# Fitting an antibody Fv to the repressor YvoA

The target was the HTH-type transcriptional repressor YvoA from Eubacteriales, possibly a single domain of it: MILNLDFNSDIPIYTQIKEQIIKSIATGDLKLNESLPSVRNMAEEIGVNLHTVNKSYNLLKDEGYINIDRRKGAIVNTLPLEKKMTMLKKSNLH

The starting antibody Fv had these heavy and light chains: VH: EVKLLESGPGLVAPSESLSITCTISGFDITKAGISWIRQPPGKGLEWLGVILLKGKTIFNSLFKSRLSITRDNSKSQVFLEMDSLQTDDTAMYYCAKYKVDAGFDYWGQGTSVTVSS VL: EIVMTQSPKFMSTSIGDRVNITCKATQNIYNYVTWYQQKPGQSPQALIFLASKRFTGVPARFTGSGSGTDFTLTINNVKSEDLADYFCLQIFSMPQTFGSGTKLEIK

Predicted structure:
């Protein structure tokens, strides 16, 4: 998974991280039950402080895109996107 | 036993290019960022850019059109290229190991670059 | 774009004195400050990270404090070998930026 951050943007870095991870789930580049890097490993890989990466991971958790597993860390959950797809299918009915 | 050693040309004519090599031992260069920093004579430090663990680069916007940072993992070397040098690019050039919560914890000894006709 | 305003620019002190060097950031950087010492003719050496933690081998007379926007490096019981330039660095966000430096002279 590759994140392309814009440090000159008005969009906060923690939002950019979150949205790009959600996009990777939507495209299938991150699969159900796949582990994200630890906060420290992600921070070192993208050159972002631990506080900012942790904020992004907490937002992803709160929105249901990841779950915390004691052994495996941050685990991808596809259910929020699956629920959106189901709701879009229902809305196409009259 | 972490060591970084810069090697550069010393003297560069104006408008020419600069190439500096950082040779690293004592750690795996794919496990930390490697940054370039310069110090004009009698002046403060200027961050130039970094190459991160997986090869992504981030440059200081003041220099980014003139800079390239690359590496050769098999040789444990990182390379700085800078184009269109002028006399105000005269400085000591350092490479340093970068960690997100520590900053630049190990520095090379630096290599002096003079831009003069 | 985070500017680190460092003061004083110059300081002259005596052996045994206590010295304070300050850096102020233009925005909240939490504790993401690193302090450096640069002795004449040498490359910078890391002293303090995360505002207050000493790097291995750094004497206890060097202490760091502060959070948010205001940070202080304190040198207690100054010794002759402390003749150097001192710099702060913010590592909260790229581009990383240094303070302008403090030259410490020993009388």
């Amino acid at each position: 998974m590759i994140l392309n951050l814009d440090f000159n943007s008005d969009i906060p870095i923690y939002t950019q991280i979150k949205e790009q991870i959600i996009k990777s789930i939507a495209t299938g580049d991150l699969k159900l039950n796949e582990s994200l890097p630890s906060v420290r490993n992600m921070a070192e890989e993208i050159g972002v402080n631990l506080h900012t990466v942790n904020k992004s991971y907490n937002l992803l958790k709160d929105e249901g895109y990841i779950n915390i597993d004691r052994r495996k860390g941050a685990i991808v959950n596809t259910l929020p996107l699956e629920k959106k797809m189901t709701m879009l299918k229902k809305s196409n009915l009259h | 036993e972490v060591k970084l050693l810069e090697s550069g040309p010393g003297l560069v004519a104006p408008s020419e290019s600069l190439s500096i090599t950082c040779t690293i031992s004592g750690f795996d260069i794919t496990k930390a960022g490697i940054s370039w920093i310069r110090q004009p004579p009698g002046k403060g430090l200027e961050w130039l850019g970094v190459i991160l663990l997986k090869g992504k680069t981030i440059f200081n916007s003041l220099f980014k059109s003139r800079l390239s940072i690359t590496r050769d993992n098999s040789k444990s070397q990182v390379f700085l290229e800078m184009d269109s040098l002028q006399t105000d690019d005269t400085a000591m050039y350092y490479c340093a190991k970068y960690k997100v919560d520590a900053g630049f914890d190990y520095w090379g000894q630096g290599t002096s670059v003079t831009v003069s006709s | 774009e985070i500017v680190m305003t460092q003061s004083p620019k110059f300081m002259s002190t005596s052996i045994g004195d206590r010295v304070n060097i300050t850096c102020k950031a233009t925005q909240n950087i939490y504790n993401y400050v690193t302090w450096y010492q640069q002795k004449p003719g040498q490359s910078p050496q890391a002293l303090i990270f995360l505002a207050s933690k000493r790097f291995t081998g750094v004497p206890a007379r060097f202490t760091g404090s502060g959070s948010g926007t205001d940070f202080t490096l304190t040198i207690n019981n100054v010794k002759s070998e402390d003749l150097a330039d001192y710099f702060c660095l913010q590592i909260f966000s790229m581009p990383q930026t240094f303070g302008s430096g403090t030259k410490l002279e020993i009388k």

The site comprised the target's helical residues Arg40, Ala43 to Ile46, Leu50 and His51, the loop from Gly47 to Asn49, and Asn4 and Phe7 near the N-terminus. The heavy chain approached through CDR-H2 and CDR-H3, and the light chain through CDR-L1 and CDR-L3. Numbering runs sequentially along each chain, without an antibody scheme.

All structures here were computed, so every effect on binding is a prediction, not a measurement. Each candidate was built from the current lead, initially the starting Fv, and compared with it.

## The light chain along the Gly47–Asn49 loop

Light-chain Tyr32Asn ranked worse than the starting design. In CDR-L1, the tyrosine had rested against target Asn49 and His51 and hydrogen-bonded to the His51 backbone. Asparagine offered only a hydrogen bond to Asn49, and light-chain Phe92 lost its backbone bond to that residue. A short amide was probably a poor substitute for a ring spanning two residues.

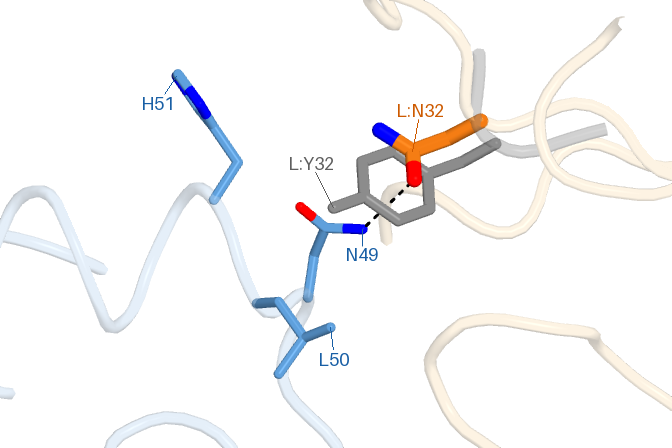
Light-chain Tyr32Asn beside target Asn49, Leu50 and His51, with the old side chain gray, the new one orange and target residues blue. In every panel, a dashed line is a polar contact in that particular model; the text follows the consensus of the predictions, so the two can differ.

Light-chain Met94Leu, in CDR-L3, was a large predicted loss. Methionine had touched both target Phe7 and Gly47, whereas leucine reached only Phe7. Heavy-chain Leu52 and Val100 also lost Gly47, although heavy-chain Asp101 gained target Leu50. Glycine leaves its backbone exposed, and a flexible, unbranched side chain may fit against it more easily.

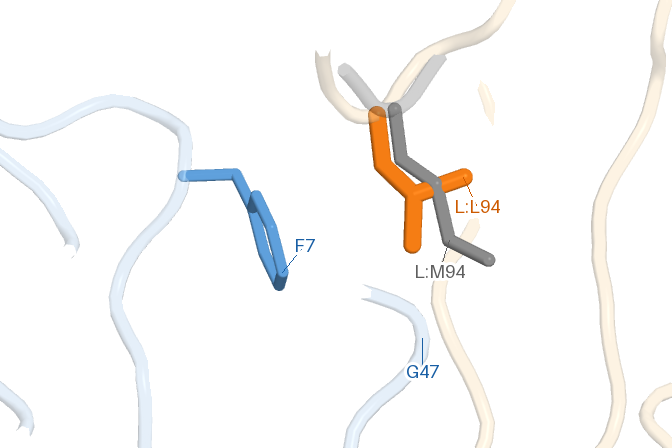
Light-chain Met94Leu with target Phe7 and Gly47.

## The loops around Leu50 and His51

Heavy-chain Ile58Val + heavy-chain Val100Thr + light-chain Tyr30Leu scored above the starting design and became the current lead. Val58 in CDR-H2 kept the contact with target Phe7, and Leu30 in CDR-L1 still touched target His51, without tyrosine's hydrogen bond. In CDR-H3, Val100 had met target Ala43, Glu44, Gly47 and Leu50, but threonine retained only Leu50. Neighboring Asp101 exchanged its salt bridge to target Arg40 for packing against Leu50 and a hydrogen bond to its backbone. These contacts did not clearly explain the gain, and no single edit could be credited.

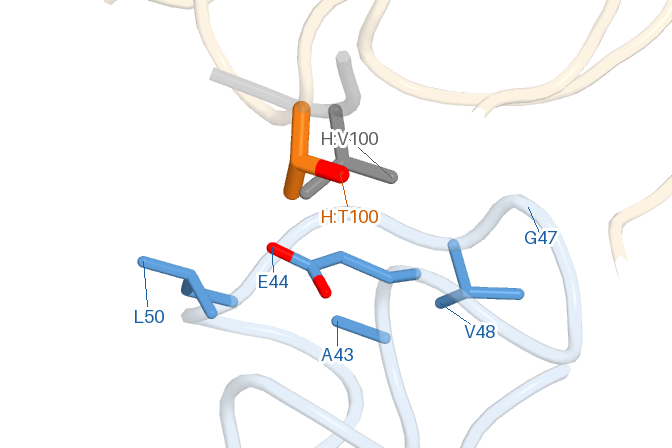
Heavy-chain Val100Thr with target Ala43, Glu44, Gly47, Val48 and Leu50.

The candidate with heavy-chain Asp101Glu + light-chain Leu30Ile + light-chain Tyr32Phe was less likely to bind, by the model. The longer glutamate formed a salt bridge with target Arg40 but gave up the Leu50 backbone bond. Phenylalanine kept tyrosine's packing but, lacking the hydroxyl, lost the bond to the target's His51 backbone. Ile30 still touched His51. The two backbone bonds may have been worth more than an exposed salt bridge.

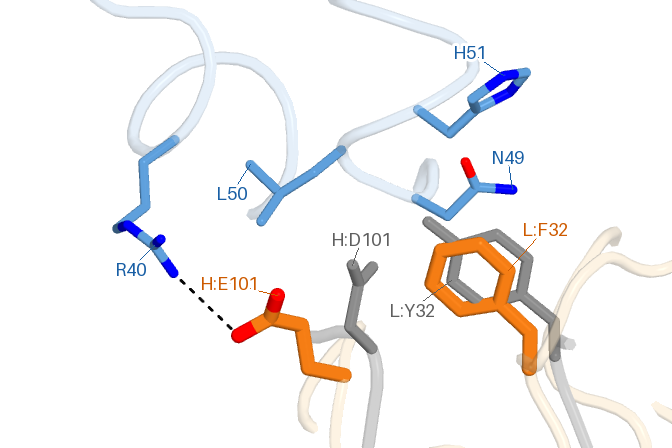
Light-chain Tyr32Phe and heavy-chain Asp101Glu with target Arg40, Asn49, Leu50 and His51.

Light-chain Phe92Asn scored far below the current lead. This CDR-L3 position kept its backbone hydrogen bond to target Asn49 and added another bond to the same residue, so the contacts did not explain the drop. The ring may have helped support the binder's own loops.

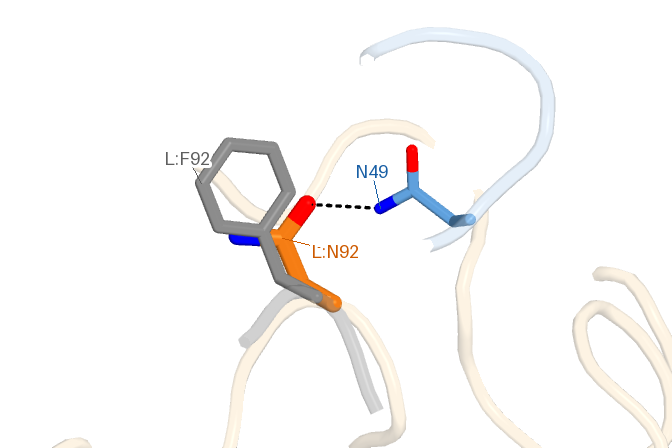
Light-chain Phe92Asn with target Asn49.

Light-chain Tyr32Pro was predicted to destabilize the complex severely. The model could not place this candidate reliably. Proline removed the ring and hydroxyl that had engaged target Asn49 and His51, and its rigid backbone may also have distorted CDR-L1.

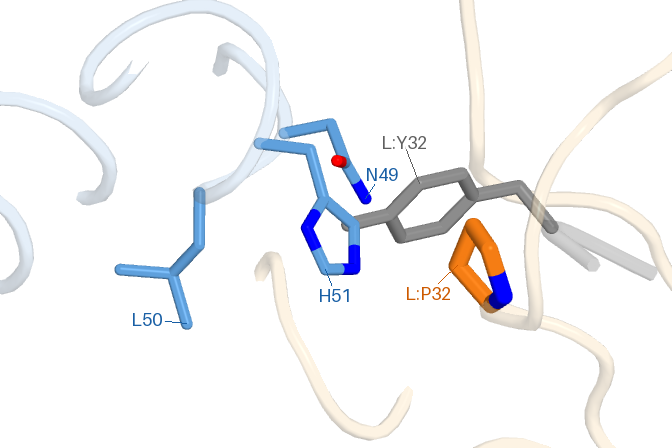
Light-chain Tyr32Pro with target Asn49, Leu50 and His51.

Heavy-chain Asp101Trp ranked far worse, and no dependable binding geometry emerged. Aspartate had sat against target Leu50 and bonded to its backbone. A bulky indole could not accept a hydrogen bond as the carboxylate could, and it may have crowded the site.

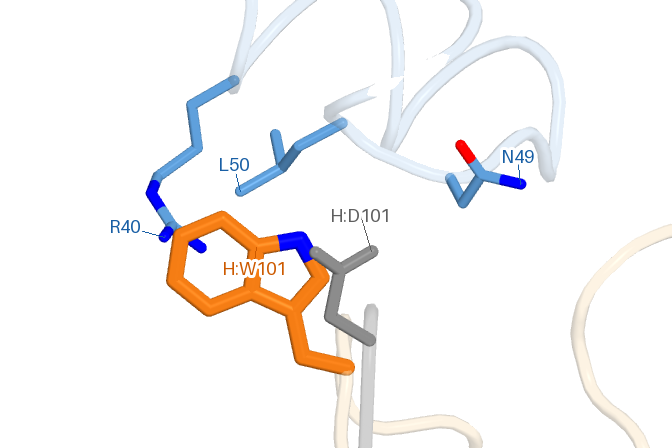
Heavy-chain Asp101Trp laid onto the earlier design's pose, with target Arg40, Asn49 and Leu50.

## CDR-L3 and CDR-H3

Light-chain Gln96Arg was a predicted gain and was carried forward. Glutamine at this CDR-L3 position had made no consistent contact, whereas arginine hydrogen-bonded to the backbone of target Gly47. Its length and hydrogen-bond donors probably let it reach an exposed carbonyl at the end of the helix.

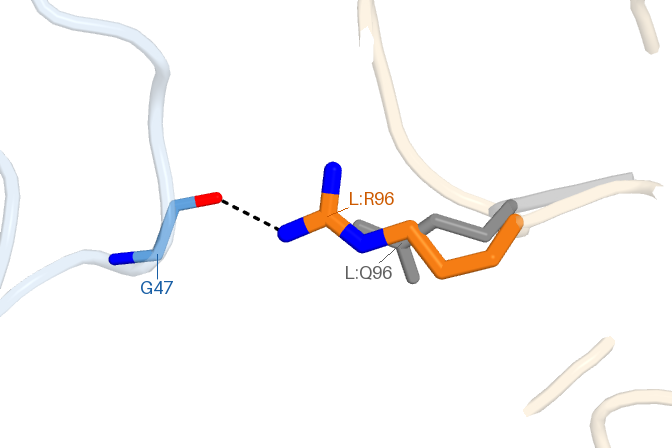
Light-chain Gln96Arg with target Gly47.

Heavy-chain Asp101Asn made the Fv much less likely to bind, by the model. Its placement became uncertain, leaving the bond to the target's Leu50 backbone unconfirmed. Asparagine is nearly the same size as aspartate, so the result suggested that the negative charge mattered as well as the fit.

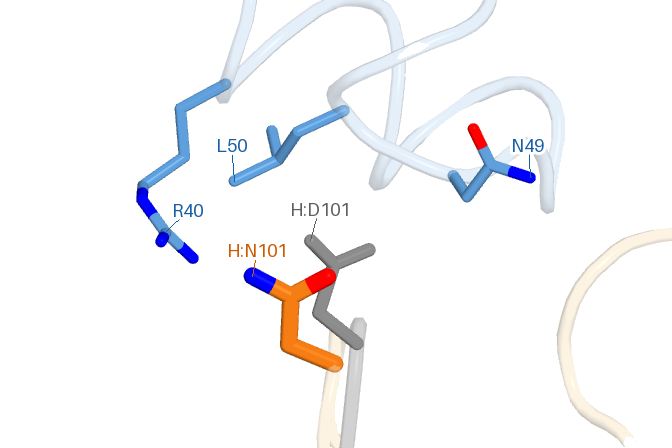
Heavy-chain Asp101Asn laid onto the earlier design's pose, with target Arg40, Asn49 and Leu50.

Heavy-chain Gly33Ala + heavy-chain Ala102Arg + light-chain Phe92Tyr scored about level with the current lead, which stayed in place. Neither position 33 in CDR-H1 nor position 102 in CDR-H3 engaged the target steadily, before or after. Tyr92 preserved the backbone bond to target Asn49. Heavy-chain Lys99 came close to target Arg40, a potentially repulsive pairing of positive charges.

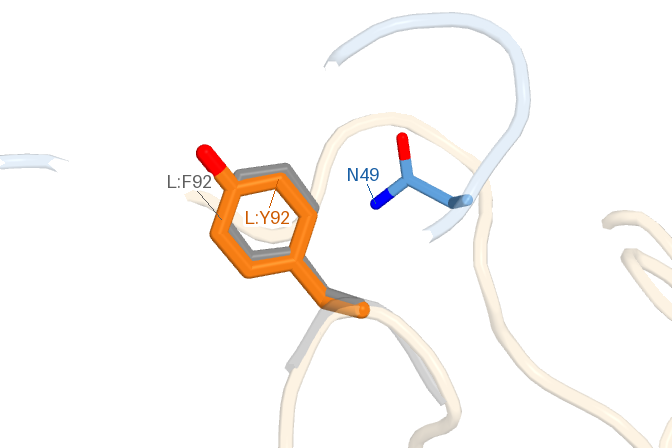
Light-chain Phe92Tyr with target Asn49.

Heavy-chain Gly33Ala + light-chain Phe92Tyr + light-chain Ser93Thr ranked better and became the current lead. Ala33 again made no steady contact, and Tyr92 kept its bond to target Asn49. Where serine had lacked a regular partner, Thr93 in CDR-L3 grazed target Phe7 and Ile13, perhaps through its added methyl group. The difference from the preceding candidate could have come from adding Thr93, omitting Arg102, or both.

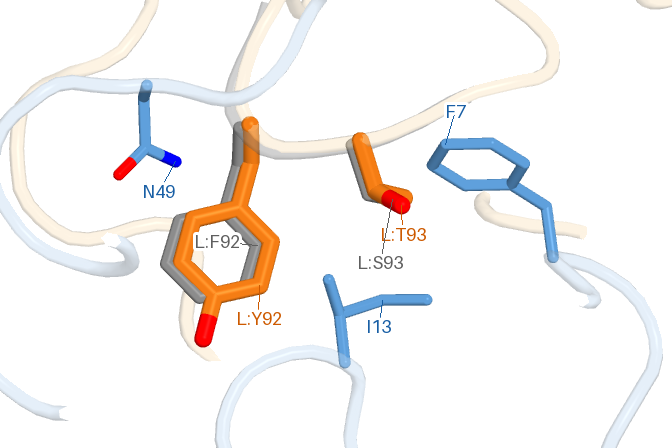
Light-chain Phe92Tyr and Ser93Thr with target Phe7, Ile13 and Asn49.

## CDR-H2 and its partner loops across the site

Heavy-chain Lys56Tyr + light-chain Tyr32Asn + light-chain Tyr92Trp produced a large predicted loss. The model found no convincing arrangement of the complex. The edits replaced the CDR-H2 lysine bonded to target Asn4, removed the ring against target His51, and enlarged the residue at target Asn49. Tyr32Asn had already been unfavorable alone, but the other edits' shares were unknown.

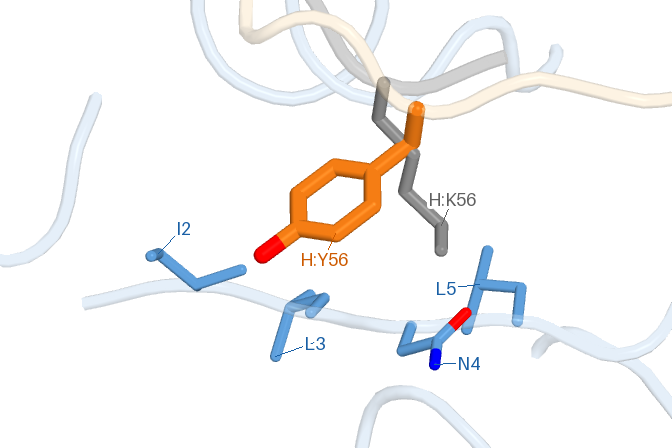
Heavy-chain Lys56Tyr with target Ile2, Leu3, Asn4 and Leu5.

Heavy-chain Lys54Tyr + heavy-chain Asp101Ile + light-chain Tyr92Asn scored far below the current lead, with no trustworthy pose. Tyrosine could not reproduce the salt bridge from Lys54 in CDR-H2 to target Glu45, nor could isoleucine's side chain bond to the target's Leu50 backbone. Asparagine at position 92 had also fared badly alone.

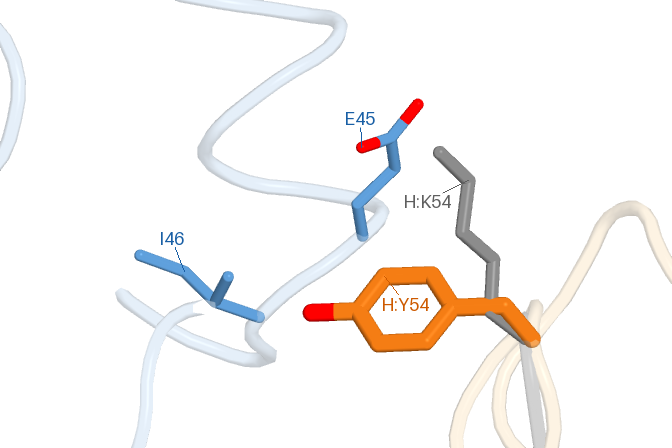
Heavy-chain Lys54Tyr laid onto the earlier design's pose, with target Glu45 and Ile46.

Heavy-chain Lys56Ala + heavy-chain Asp101Tyr + light-chain Arg96Asn was predicted to destabilize the complex greatly. Its binding mode was unresolved. The replaced residues had hydrogen-bonded to target Asn4, Leu50 and Gly47, respectively. Alanine had no side-chain donor, tyrosine lacked the carboxylate, and asparagine probably lacked arginine's reach.

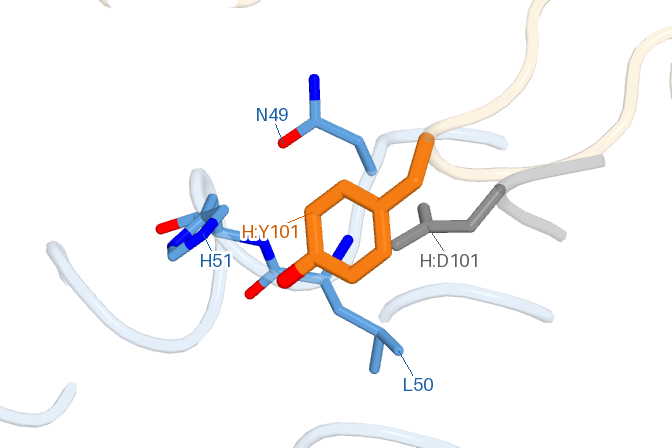
Heavy-chain Asp101Tyr with target Asn49, Leu50 and His51.

Heavy-chain Leu53Phe + light-chain Leu30Arg + light-chain Tyr32Arg ranked much worse and could not be docked with confidence. Leu53 in CDR-H2 had lain against target Glu44 and Glu45, where phenylalanine may have fitted poorly. Two arginines replaced the uncharged residues covering target His51, possibly concentrating too much positive charge there.

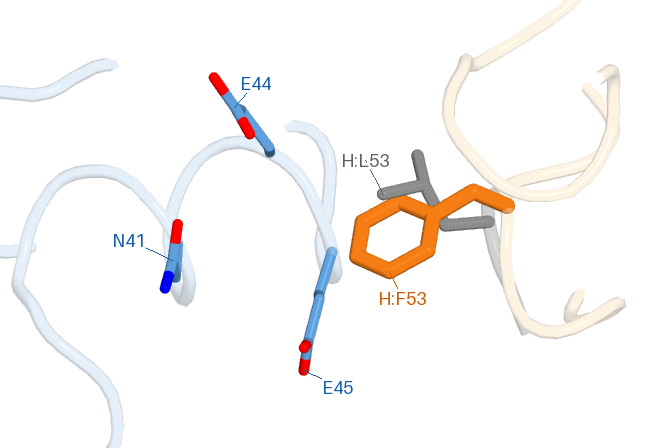
Heavy-chain Leu53Phe laid onto the earlier design's pose, with target Asn41, Glu44 and Glu45.

By the model, heavy-chain Leu53His + light-chain Leu30Thr + light-chain Met94Tyr was far less likely to bind. His53 retained both target glutamates and added a bond to the Glu44 backbone, but Thr30 lost target His51. Tyr94 kept target Phe7 and hydrogen-bonded to the Gly47 backbone, while light-chain Arg96 lost its own bond there. Tyrosine may have displaced the arginine, and the new bonds evidently did not offset the losses.

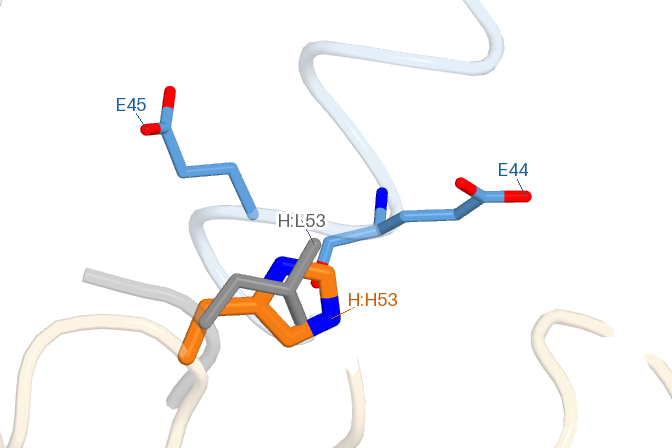
Heavy-chain Leu53His with target Glu44 and Glu45.

Heavy-chain Lys54Pro + light-chain Leu30Thr + light-chain Tyr32Arg scored well below the current lead, by a large margin. The Fv adopted a different pose. Pro54 met target Phe7 and Gly47 in place of lysine's salt bridge, and Thr30 had no steady contact. Arg32 left target Asn49 and His51 to touch Asn41 and form a salt bridge with Glu45. That bridge belonged to a rearranged interface and did not rescue the candidate.

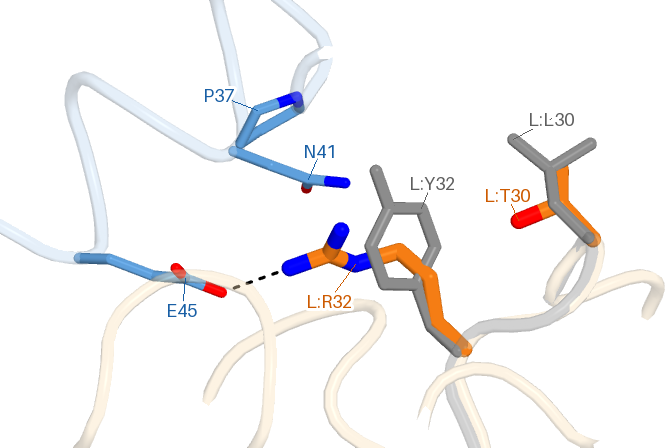
Light-chain Tyr32Arg and Leu30Thr with target Pro37, Asn41 and Glu45, with the old binder laid onto the new pose.

## What the target wants from a binder

The best design carried heavy-chain Gly33Ala + Ile58Val + Val100Thr and light-chain Tyr30Leu + Phe92Tyr + Ser93Thr + Gln96Arg. It ranked far better than the start, and its interface was predicted with confidence.

Its sequences were: VH: EVKLLESGPGLVAPSESLSITCTISGFDITKAAISWIRQPPGKGLEWLGVILLKGKTVFNSLFKSRLSITRDNSKSQVFLEMDSLQTDDTAMYYCAKYKTDAGFDYWGQGTSVTVSS VL: EIVMTQSPKFMSTSIGDRVNITCKATQNILNYVTWYQQKPGQSPQALIFLASKRFTGVPARFTGSGSGTDFTLTINNVKSEDLADYFCLQIYTMPRTFGSGTKLEIK

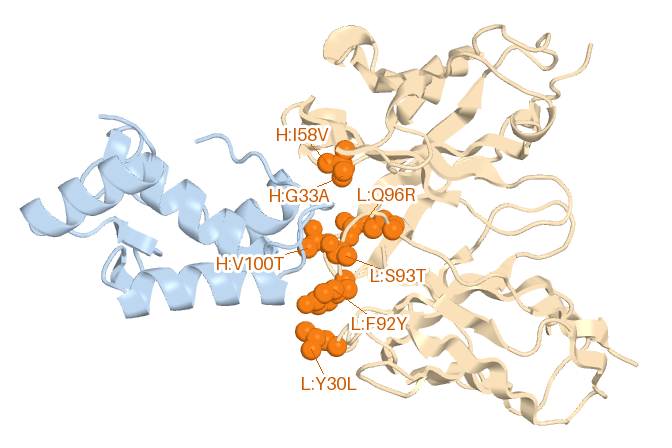
The whole final complex, with the target pale blue, the binder pale orange and side chains that differ from the start as orange spheres.

The predictions favored side chains that reached the target's exposed backbone: light-chain Arg96 at Gly47, heavy-chain Asp101 at Leu50 and light-chain Tyr32 at His51. They also favored flexible methionine at light-chain position 94, against target Phe7 and Gly47, and phenylalanine or tyrosine at light-chain position 92, beside target Asn49.

Compact side chains completed the modeled packing, with light-chain Leu30 on target His51 and heavy-chain Leu52, Leu53, Val58 and Thr100 on target Ile46, the two glutamates, Phe7 and Leu50, respectively. Heavy-chain Lys54 and Lys56 supplied partners for target Glu45 and Asn4. Support for these choices was weaker, because none was edited alone.

The predictions argued against removing the ring at light-chain position 32 or 92, putting leucine at light-chain position 94, and neutralizing or enlarging heavy-chain Asp101. They did not favor extra hydrogen bonds or salt bridges gained at the expense of those rings or the existing bonds to the target's backbone.